Interviewer: The target is a ribosomal protein/NADH dehydrogenase domain-containing protein from Pucciniomycotina.

Target sequence: MASILRSQLPKSVKEIRFQFDSSFKPMNDFIKQTYPKIKSSNPNLPILIRPLNSISEPRCFVRLENGVEKRLGLNLFKSHEEIESNLSNLIQSS

Starting nanobody, numbered sequentially along the chain: QVQLVESGGGLVQAGGSLRLSCAASGRTIRHYVVGWFRQAPGKEREIVGAILFDGKTTYYADSVRGRVTISRDYAQNTVYLQMNSLKPEDTAVYYCAAGSGFYLGEPYPEKEMDYWGQGTQVTVSS

The predicted pose of the binder on its target:
């Protein structure tokens, strides 16, 4: 329920990247609804938005300190809320 | 550390049902994907399904879709695999695994798993 994305993320989070087809609505909604709040709370965290063509599985990568990278396929999510919830939990699993 | 122990395996007649449990200890798995995998004799291990980080979003392989359900009990730190309408081809060792990522493309989902149970045998007879 509660998302950590709208507050200062742990220092261990070094970069977040999104790669998605520009027609993938849950991600487009995420950029409109959630991204500005994440960036406001984490102004120095690189968050890379990569709309791509010909991508079969939209995805998110979270790079952590010590070279660890976590990956989350997004194609199962039907809304930006599901993206936010699952990304928040992924970060908390570290 | 997380330790995973499967239970609930056994011998069951075709058409029957079985519920497997994956009990976690050491620390909570509430922020992990939990996947169920199986390996039949002479075959590669394959994903059966998974319950994602939110505890609500699920994935099921085509070979079992409509016949299995994965659920979570946060208070018991346990994940269940309910299997119905069992067939002899479901005979396998079933494993649970917990991971900090989930991605169906390459690398495959088993590569995202950090912790594995030792497995429980399911045998379906005609």
């Amino acid at each position: 329920m509660a998302s950590i994305l709208r507050s200062q993320l742990p220092k261990s989070v070094k970069e977040i990247r999104f790669q998605f087809d520009s027609s993938f609505k849950p991600m487009n909604d995420f950029i409109k609804q959630t991204y500005p709040k994440i960036k406001s709370s984490n102004p120095n965290l690189p968050i890379l938005i990569r709309p791509l063509n010909s991508i079969s599985e939209p995805r998110c990568f979270v790079r952590l300190e010590n070279g660890v990278e976590k990956r989350l396929g997004l194609n199962l999510f039907k809304s930006h809320e599901e993206i936010e919830s699952n990304l928040s939990n992924l970060i908390q699993s570290s | 550390q997380v330790q995973l122990v499967e239970s609930g395996g056994g011998l069951v007649q075709a058409g029957g049902s079985l519920r497997l449990s994956c009990a976690a200890s050491g620390r909570t798995i509430r922020h992990y994907v939990v996947g169920w995998f199986r390996q039949a004799p002479g075959k590669e291990r394959e994903i059966v399904g998974a319950i994602l980080f939110d505890g609500k979003t699920t994935y099921y392989a085509d070979s079992v879709r409509g016949r299995v359900t994965i659920s979570r009990d946060y208070a018991q730190n346990t994940v269940y695999l309910q299997m119905n309408s069992l067939k002899p081809e479901d005979t396998a060792v079933y494993y649970c695994a917990a991971g900090s990522g989930f991605y169906l493309g390459e690398p495959y989902p088993e590569k995202e798993m950090d912790y594995w149970g030792q497995g429980t045998q399911v045998t379906v007879s005609s």

Designer: All structures and outcomes here are a model's predictions, and real binding may differ.

Interviewer: What happens on changing the binder's tyrosine 32 to leucine, in CDR1?

Designer: Tyr32 rests against the target's Ser93. Predicted binding is about the same, so the starting design remains the current lead. Leucine only grazes Ser93, which suggests that the ring's contact adds little.

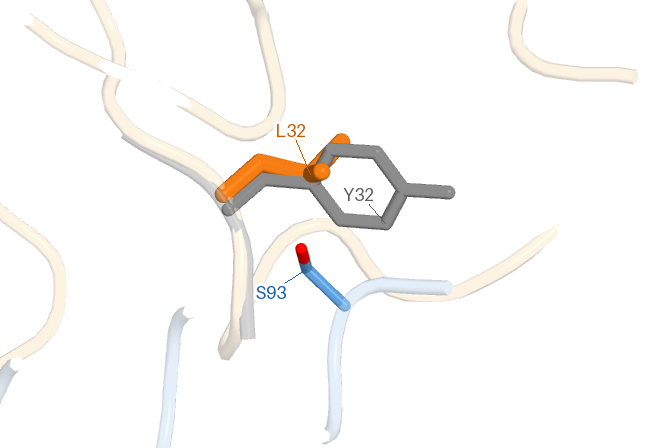
Tyrosine 32 to leucine near target Ser93, with the old side chain gray, the new one orange and target residues blue. These views use one predicted model apiece and draw its polar contacts as dashes; a bond that most other predictions lack is treated as absent in the text.

Interviewer: And phenylalanine 102 to serine, in CDR3?

Designer: The backbone of Phe102 hydrogen-bonds to the backbones of target Arg71 and Gly73. This design is less likely to bind, by the model, and has no reliable placement. Serine could make the same backbone bonds, so the ring may help hold the loop against that target strand.

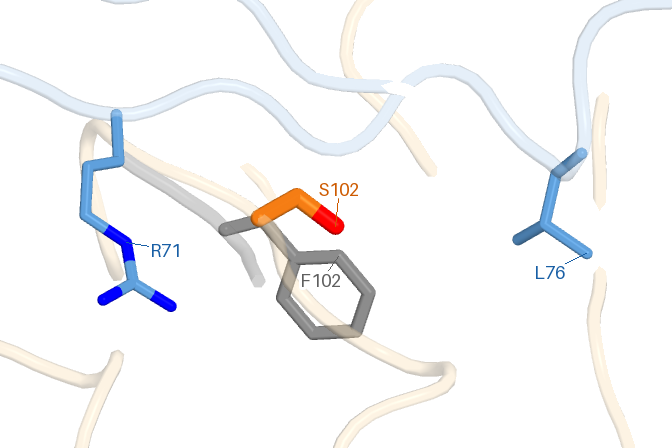
Phenylalanine 102 to serine, with target Arg71 and Leu76.

Interviewer: What about threonine 57 to asparagine together with phenylalanine 102 to glycine?

Designer: Thr57, in CDR2, lies against target Leu76 and Phe77, while Phe102 pairs with the strand. The modelled interaction gets weaker, and the pose is uncertain. Glycine may make CDR3 too flexible, though this design cannot separate the two substitutions.

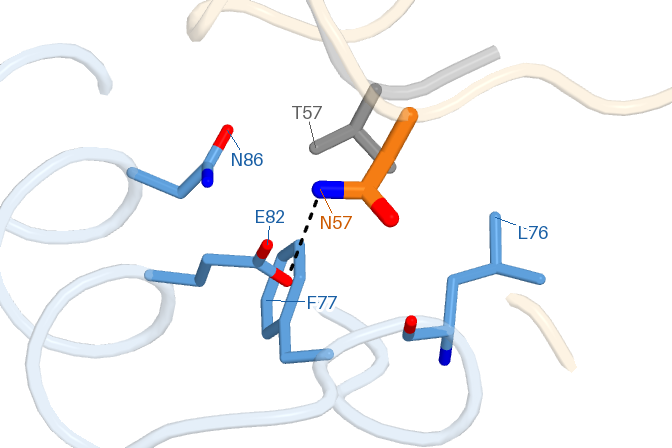
Threonine 57 to asparagine, with target Leu76, Phe77, Glu82 and Asn86.

Interviewer: How does arginine 27 to tyrosine fare?

Designer: Arg27, in CDR1, has no consistent contact with the target. Predicted binding is essentially unchanged, and the starting design stays. Tyrosine finds no lasting partner either, probably why exchanging a charge for a ring matters so little.

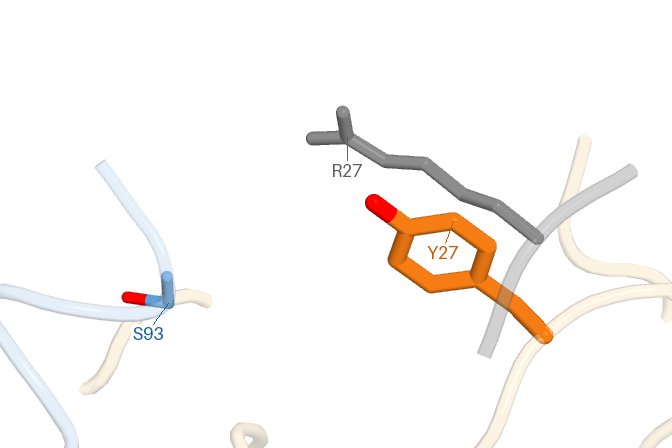
Arginine 27 to tyrosine, with target Ser93.

Interviewer: What comes of aspartate 54 to alanine with threonine 57 to asparagine?

Designer: In CDR2, Asp54 hydrogen-bonds to target Asn86 through both side chain and backbone, and Thr57 touches target Leu76 and Phe77. This is expected to be a stronger binder, and it becomes the current lead, carrying both substitutions forward.

Ala54 makes no stable contact, but Asn57 stays against Phe77 and hydrogen-bonds to Glu82 and Asn86 on the target helix. Its amide can both donate and accept hydrogen bonds, and removing aspartate may ease repulsion near Glu82, but neither effect is isolated. Elsewhere, binder Glu112 gains a bond to the backbone of target Arg71, while binder His31 loses contacts with the helix.

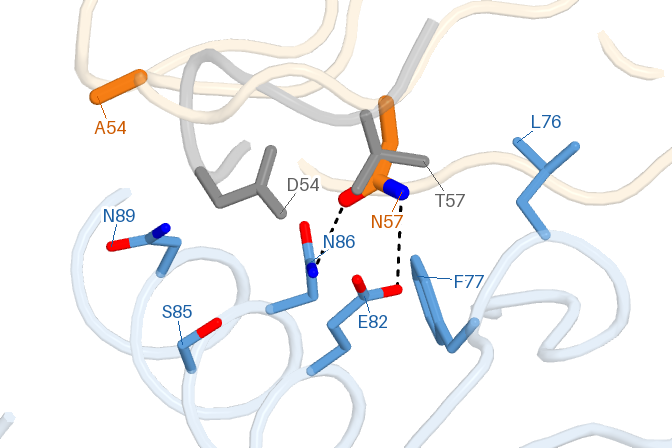
Aspartate 54 to alanine and threonine 57 to asparagine, with target residues including Phe77, Glu82 and Asn86.

Interviewer: From that lead, what does tyrosine 103 to tryptophan do?

Designer: Tyr103, in CDR3, nestles against target Glu57, Arg59 and Arg71 and hydrogen-bonds to Arg59. Predicted binding is weaker. Tryptophan keeps those neighbors and reaches target Phe61, but loses the hydrogen bond. Binder Glu112 also loses its bond to the Arg71 backbone, and binder Asp114 its salt bridge to target Lys70. Tyrosine's smaller ring and hydroxyl seem better suited to this charged patch.

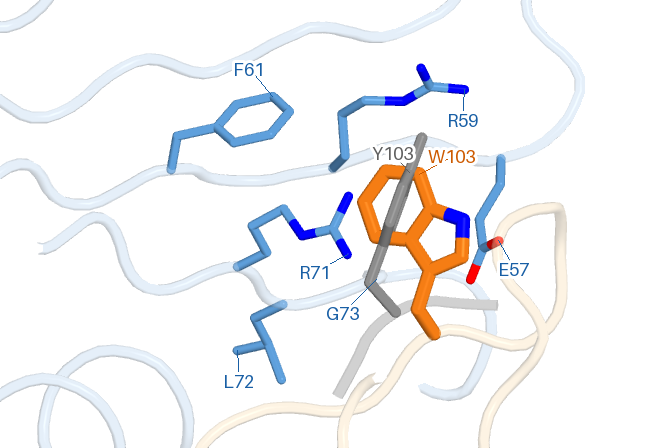
Tyrosine 103 to tryptophan, with target residues including Glu57, Arg59, Phe61 and Arg71.

Interviewer: And threonine 58 to tyrosine plus glutamate 112 to tyrosine?

Designer: Thr58, in CDR2, just brushes target Leu76, while Glu112, in CDR3, holds target Arg71 by a salt bridge and a hydrogen bond to its backbone. The modelled interaction gets far weaker, with no dependable pose. Losing the charge that complements Arg71 is a plausible cause, although the added bulk at 58 could contribute.

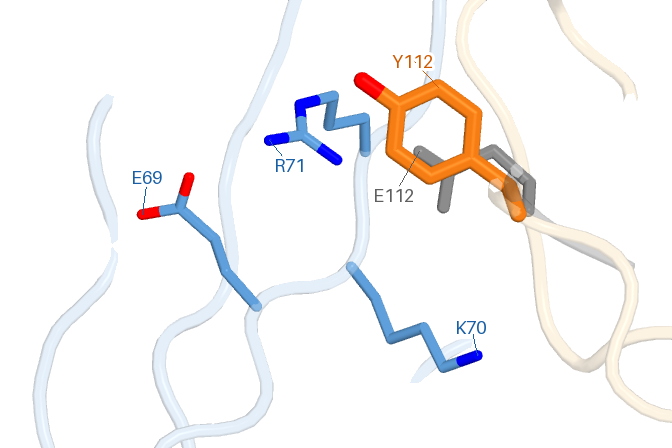
Glutamate 112 to tyrosine, laid onto the earlier design's pose beside target Glu69, Lys70 and Arg71.

Interviewer: What about leucine 104 to phenylalanine?

Designer: Leu104, in CDR3, hydrogen-bonds through its backbone to target Glu57. The design is about as likely to bind, by the model, so leucine stays. Phenylalanine preserves that bond, which needs no particular side chain. Binder Tyr103 gains contact with target Phe61, perhaps offsetting the loss of Glu112's bond to the target backbone and Asp114's salt bridge.

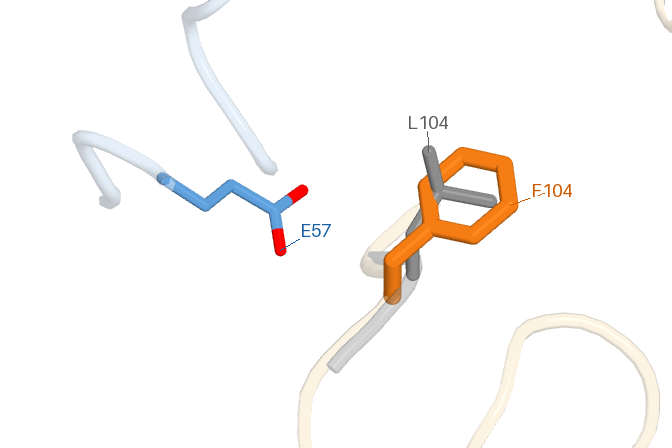
Leucine 104 to phenylalanine, with target Glu57.

Interviewer: Further along CDR3, what about proline 107 to threonine?

Designer: Pro107 leans on target Arg71. Predicted binding holds about level, and the current lead is kept. Threonine hardly reaches Arg71, and the same Glu112 and Asp114 contacts drop out of the interface. Proline's rigid ring appears dispensable.

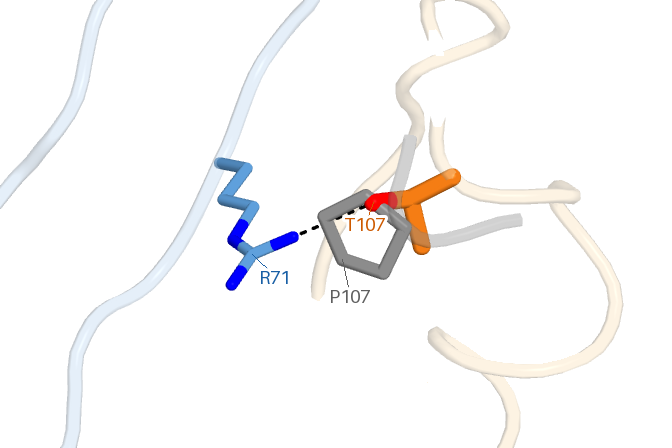
Proline 107 to threonine, with target Arg71.

Interviewer: How about tyrosine 32 to serine with glycine 105 to arginine?

Designer: Tyr32 now only skims target Ser93, and the backbone of Gly105, in CDR3, hydrogen-bonds to target Glu57. This is expected to be a far weaker binder, and the model cannot place it with confidence. Arginine might seem a natural partner for Glu57, but it could distort the loop or be repelled by target Arg59. Serine at 32 may share the blame.

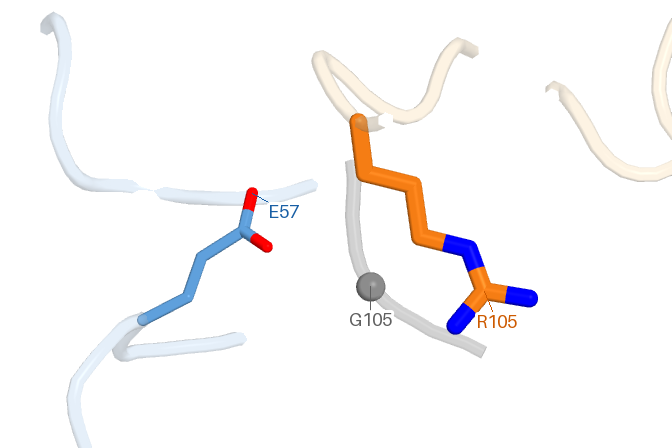
Glycine 105 to arginine, laid onto the earlier design's pose near target Glu57.

Interviewer: What follows from phenylalanine 53 to tyrosine and leucine 104 to tyrosine?

Designer: Phe53, in CDR2, sits against Asn89 and Leu90 of the target helix, and Leu104 makes its backbone bond to target Glu57. The modelled interaction gets weaker. Tyr53 adds contact with target Asn86, while Tyr104 lies against target Glu57 and Asn75, trading the backbone bond for a hydrogen bond to Asn75. That trade, or a hydroxyl near nonpolar Leu90, may cost more than the added contacts return.

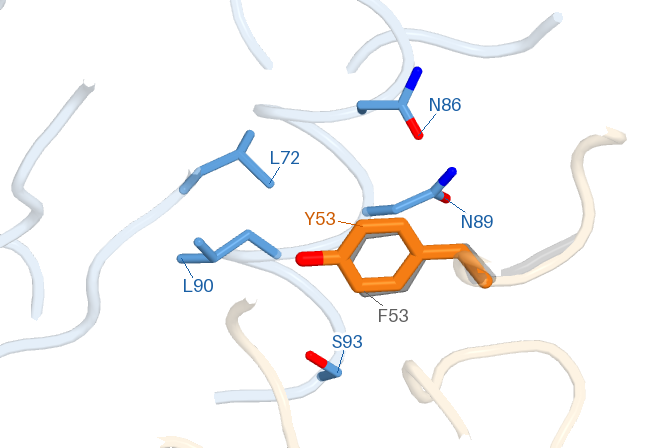
Phenylalanine 53 to tyrosine, with target residues including Asn86, Asn89 and Leu90.

Interviewer: And serine 100 to asparagine?

Designer: Ser100, in CDR3, is tucked against target Ser93. Predicted binding is far weaker, and no trustworthy pose emerges. Both side chains are polar, so the larger amide may simply not fit where the hydroxyl does.

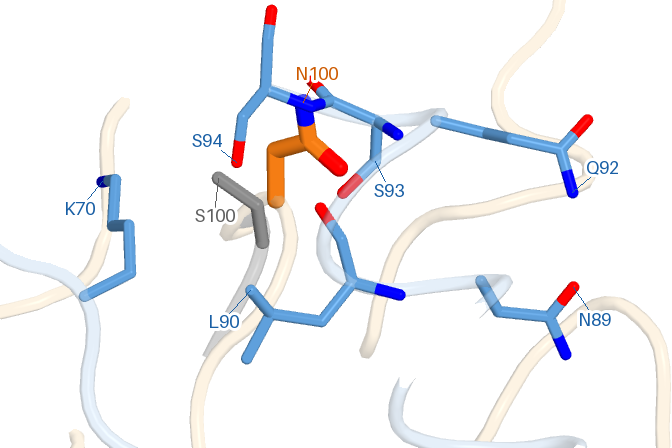
Serine 100 to asparagine, laid onto the earlier design's pose among target residues including Lys70, Ser93 and Ser94.

Interviewer: What about leucine 52 to aspartate with phenylalanine 53 to arginine?

Designer: In CDR2, Leu52 meets target Leu76 and Phe77, and Phe53 meets target Asn89 and Leu90. By the model, this design is far less likely to bind, and its placement is unresolved. Charged groups are costly to remove from water and probably suit this largely hydrophobic surface poorly, though either substitution could dominate.

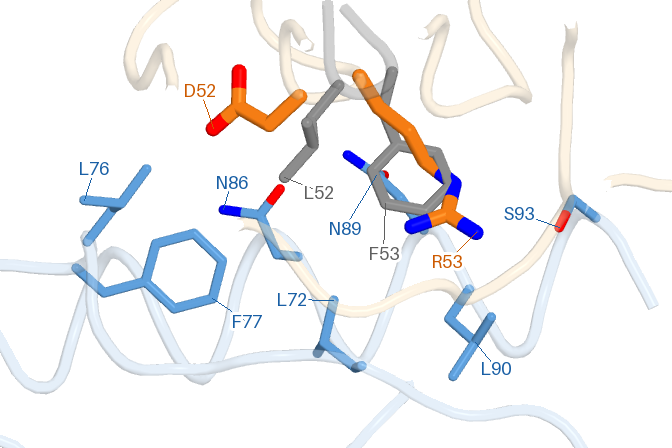
Leucine 52 to aspartate and phenylalanine 53 to arginine, with target residues including Leu76, Phe77, Asn89 and Leu90.

Interviewer: How does arginine 30 to serine fare alongside proline 107 to serine?

Designer: Arg30, in CDR1, has no regular target partner, and Pro107 rests on target Arg71. Predicted binding is far stronger, and the design with both serines becomes the current lead.

Neither serine keeps contact with the target, so direct contacts don't explain the gain. However, binder His31 now settles against target Ser93 and bonds to it through its own backbone, and binder Ser100 bonds to the backbone of Ser93. One or both substitutions may let the loops fit the end of the helix more closely.

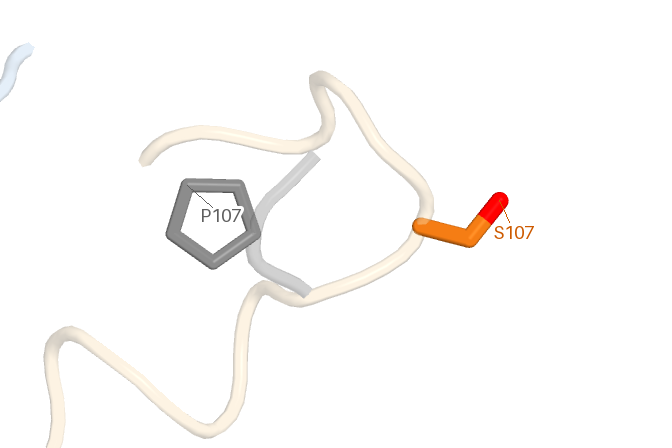
Proline 107 to serine, with the old binder laid onto the new pose and no target residue close enough to draw.

Interviewer: What about tyrosine 32 to valine and serine 100 to alanine?

Designer: Tyr32 grazes target Ser93, while Ser100 now touches target Lys70, Ser93 and Ser94, hydrogen-bonding to Ser93's side chain and backbone. The modelled interaction gets far weaker. Val32 still grazes Ser93, and Ala100 stays against Lys70 and Ser93 without the hydrogen bonds. Binder His31 and Phe102 also lose some packing. The missing hydroxyl at 100 is the likeliest cause, but valine's part is not isolated.

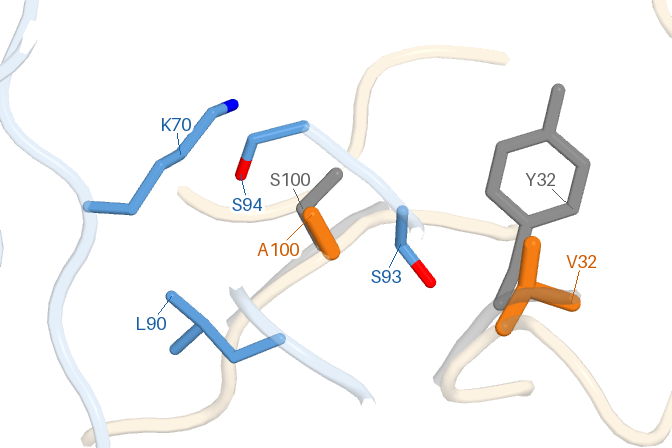
Tyrosine 32 to valine and serine 100 to alanine, with target Lys70, Leu90, Ser93 and Ser94.

Interviewer: And tyrosine 108 to glycine?

Designer: Tyr108, in CDR3, makes no persistent contact with the target. The design is more likely to bind, by the model, and becomes the current lead. Glycine has no steady partner either, so the contacts offer no explanation. It may allow the loop a more comfortable shape.

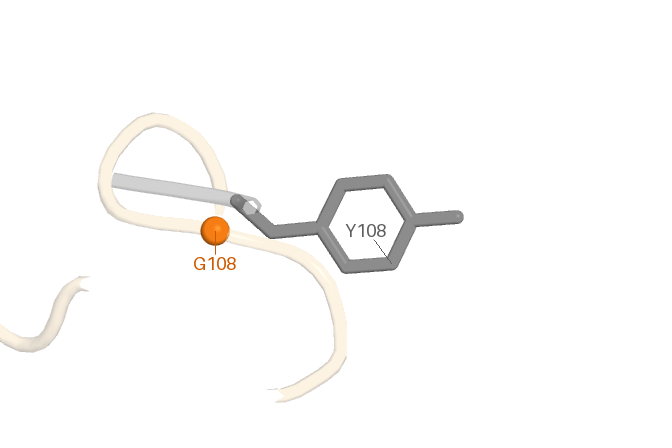
Tyrosine 108 to glycine, with no target residue close enough to draw.

Interviewer: What happens with glycine 105 to histidine and glutamate 112 to glutamine?

Designer: Gly105 bonds through its backbone to target Glu57, and Glu112 forms its salt bridge and hydrogen bond with target Arg71. This is expected to be a weaker binder. His105 keeps the backbone bond and adds hydrogen bonds to target Ser56 and Glu57, but neutral Gln112 scarcely meets Arg71. Elsewhere in the binder, Tyr32 and Tyr103 gain hydrogen bonds, while Ser100 loses its bond to the target backbone and Asp114 its salt bridge. The lost charge pairing may outweigh the gains, though histidine could also carry a cost.

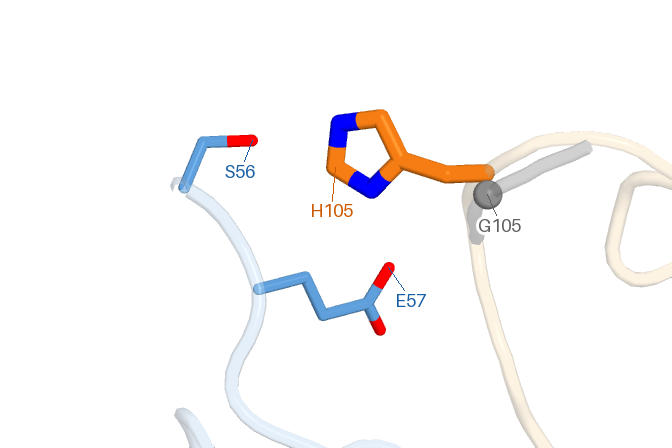
Glycine 105 to histidine, with target Ser56 and Glu57.

Interviewer: What about glycine 99 to glutamate?

Designer: Gly99, at the start of CDR3, lightly touches target Ser93. Predicted binding is far weaker, without a settled pose. Although target Lys70 and Arg71 offer positive charge nearby, there may be no room for the side chain, or the loop may need a backbone shape that favors glycine.

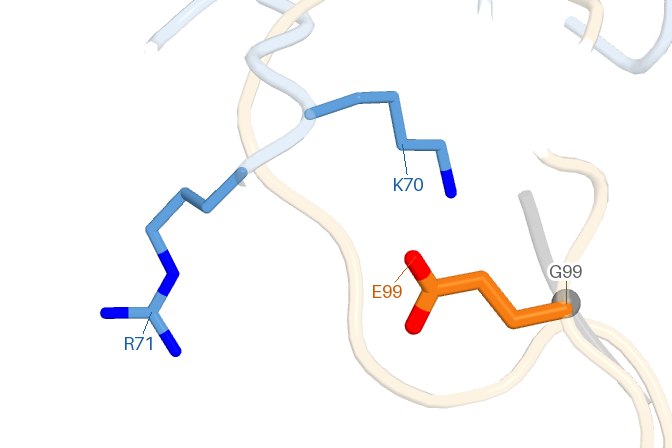
Glycine 99 to glutamate, laid onto the earlier design's pose near target Lys70 and Arg71.

Interviewer: Which design comes out best overall?

Designer: The one combining arginine 30 to serine, aspartate 54 to alanine, threonine 57 to asparagine, proline 107 to serine and tyrosine 108 to glycine. It is expected to be a far stronger binder than the start, and its interface is confidently predicted.

Its sequence: QVQLVESGGGLVQAGGSLRLSCAASGRTISHYVVGWFRQAPGKEREIVGAILFAGKNTYYADSVRGRVTISRDYAQNTVYLQMNSLKPEDTAVYYCAAGSGFYLGESGPEKEMDYWGQGTQVTVSS

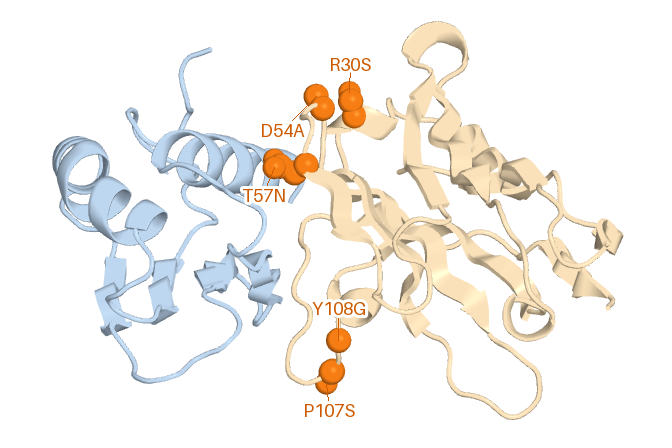
The whole final complex, with the target pale blue, the binder pale orange and side chains that differ from the start as orange spheres.

Interviewer: So what does this target want from a binder?

Designer: In CDR2, the predictions favor hydrophobic side chains at 52 and 53, covering target Leu76, Phe77 and Leu90, with binder Tyr59 also against Leu76. Beside them, they favor asparagine at 57, bonding to target Glu82 and Asn86, in combination with alanine at 54.

In CDR3, they favor glycine at 99 and a small hydroxyl-bearing serine at 100, which joins binder His31 in holding target Ser93. Phe102 pairs its backbone with the target strand, Tyr103 covers the patch around target Arg59, and the backbones of 104 and 105 engage target Glu57. Acidic residues at 112 and 114 complement target Arg71 and Lys70, and binder Glu106 also pairs with Arg71. Away from direct contact, serines at 30 and 107 together, and glycine at 108, are favored, possibly through loop shape.

The predictions argue against enlarging 99, 100 or 103 and against removing the ring at 102. Less certainly, because the substitutions come in pairs, they argue against charges at 52 and 53, bulk at 105, and losing the hydroxyl at 100 or the charge at 112. Extra contacts alone do not ensure stronger predicted binding, especially when existing hydrogen bonds or salt bridges are given up for them.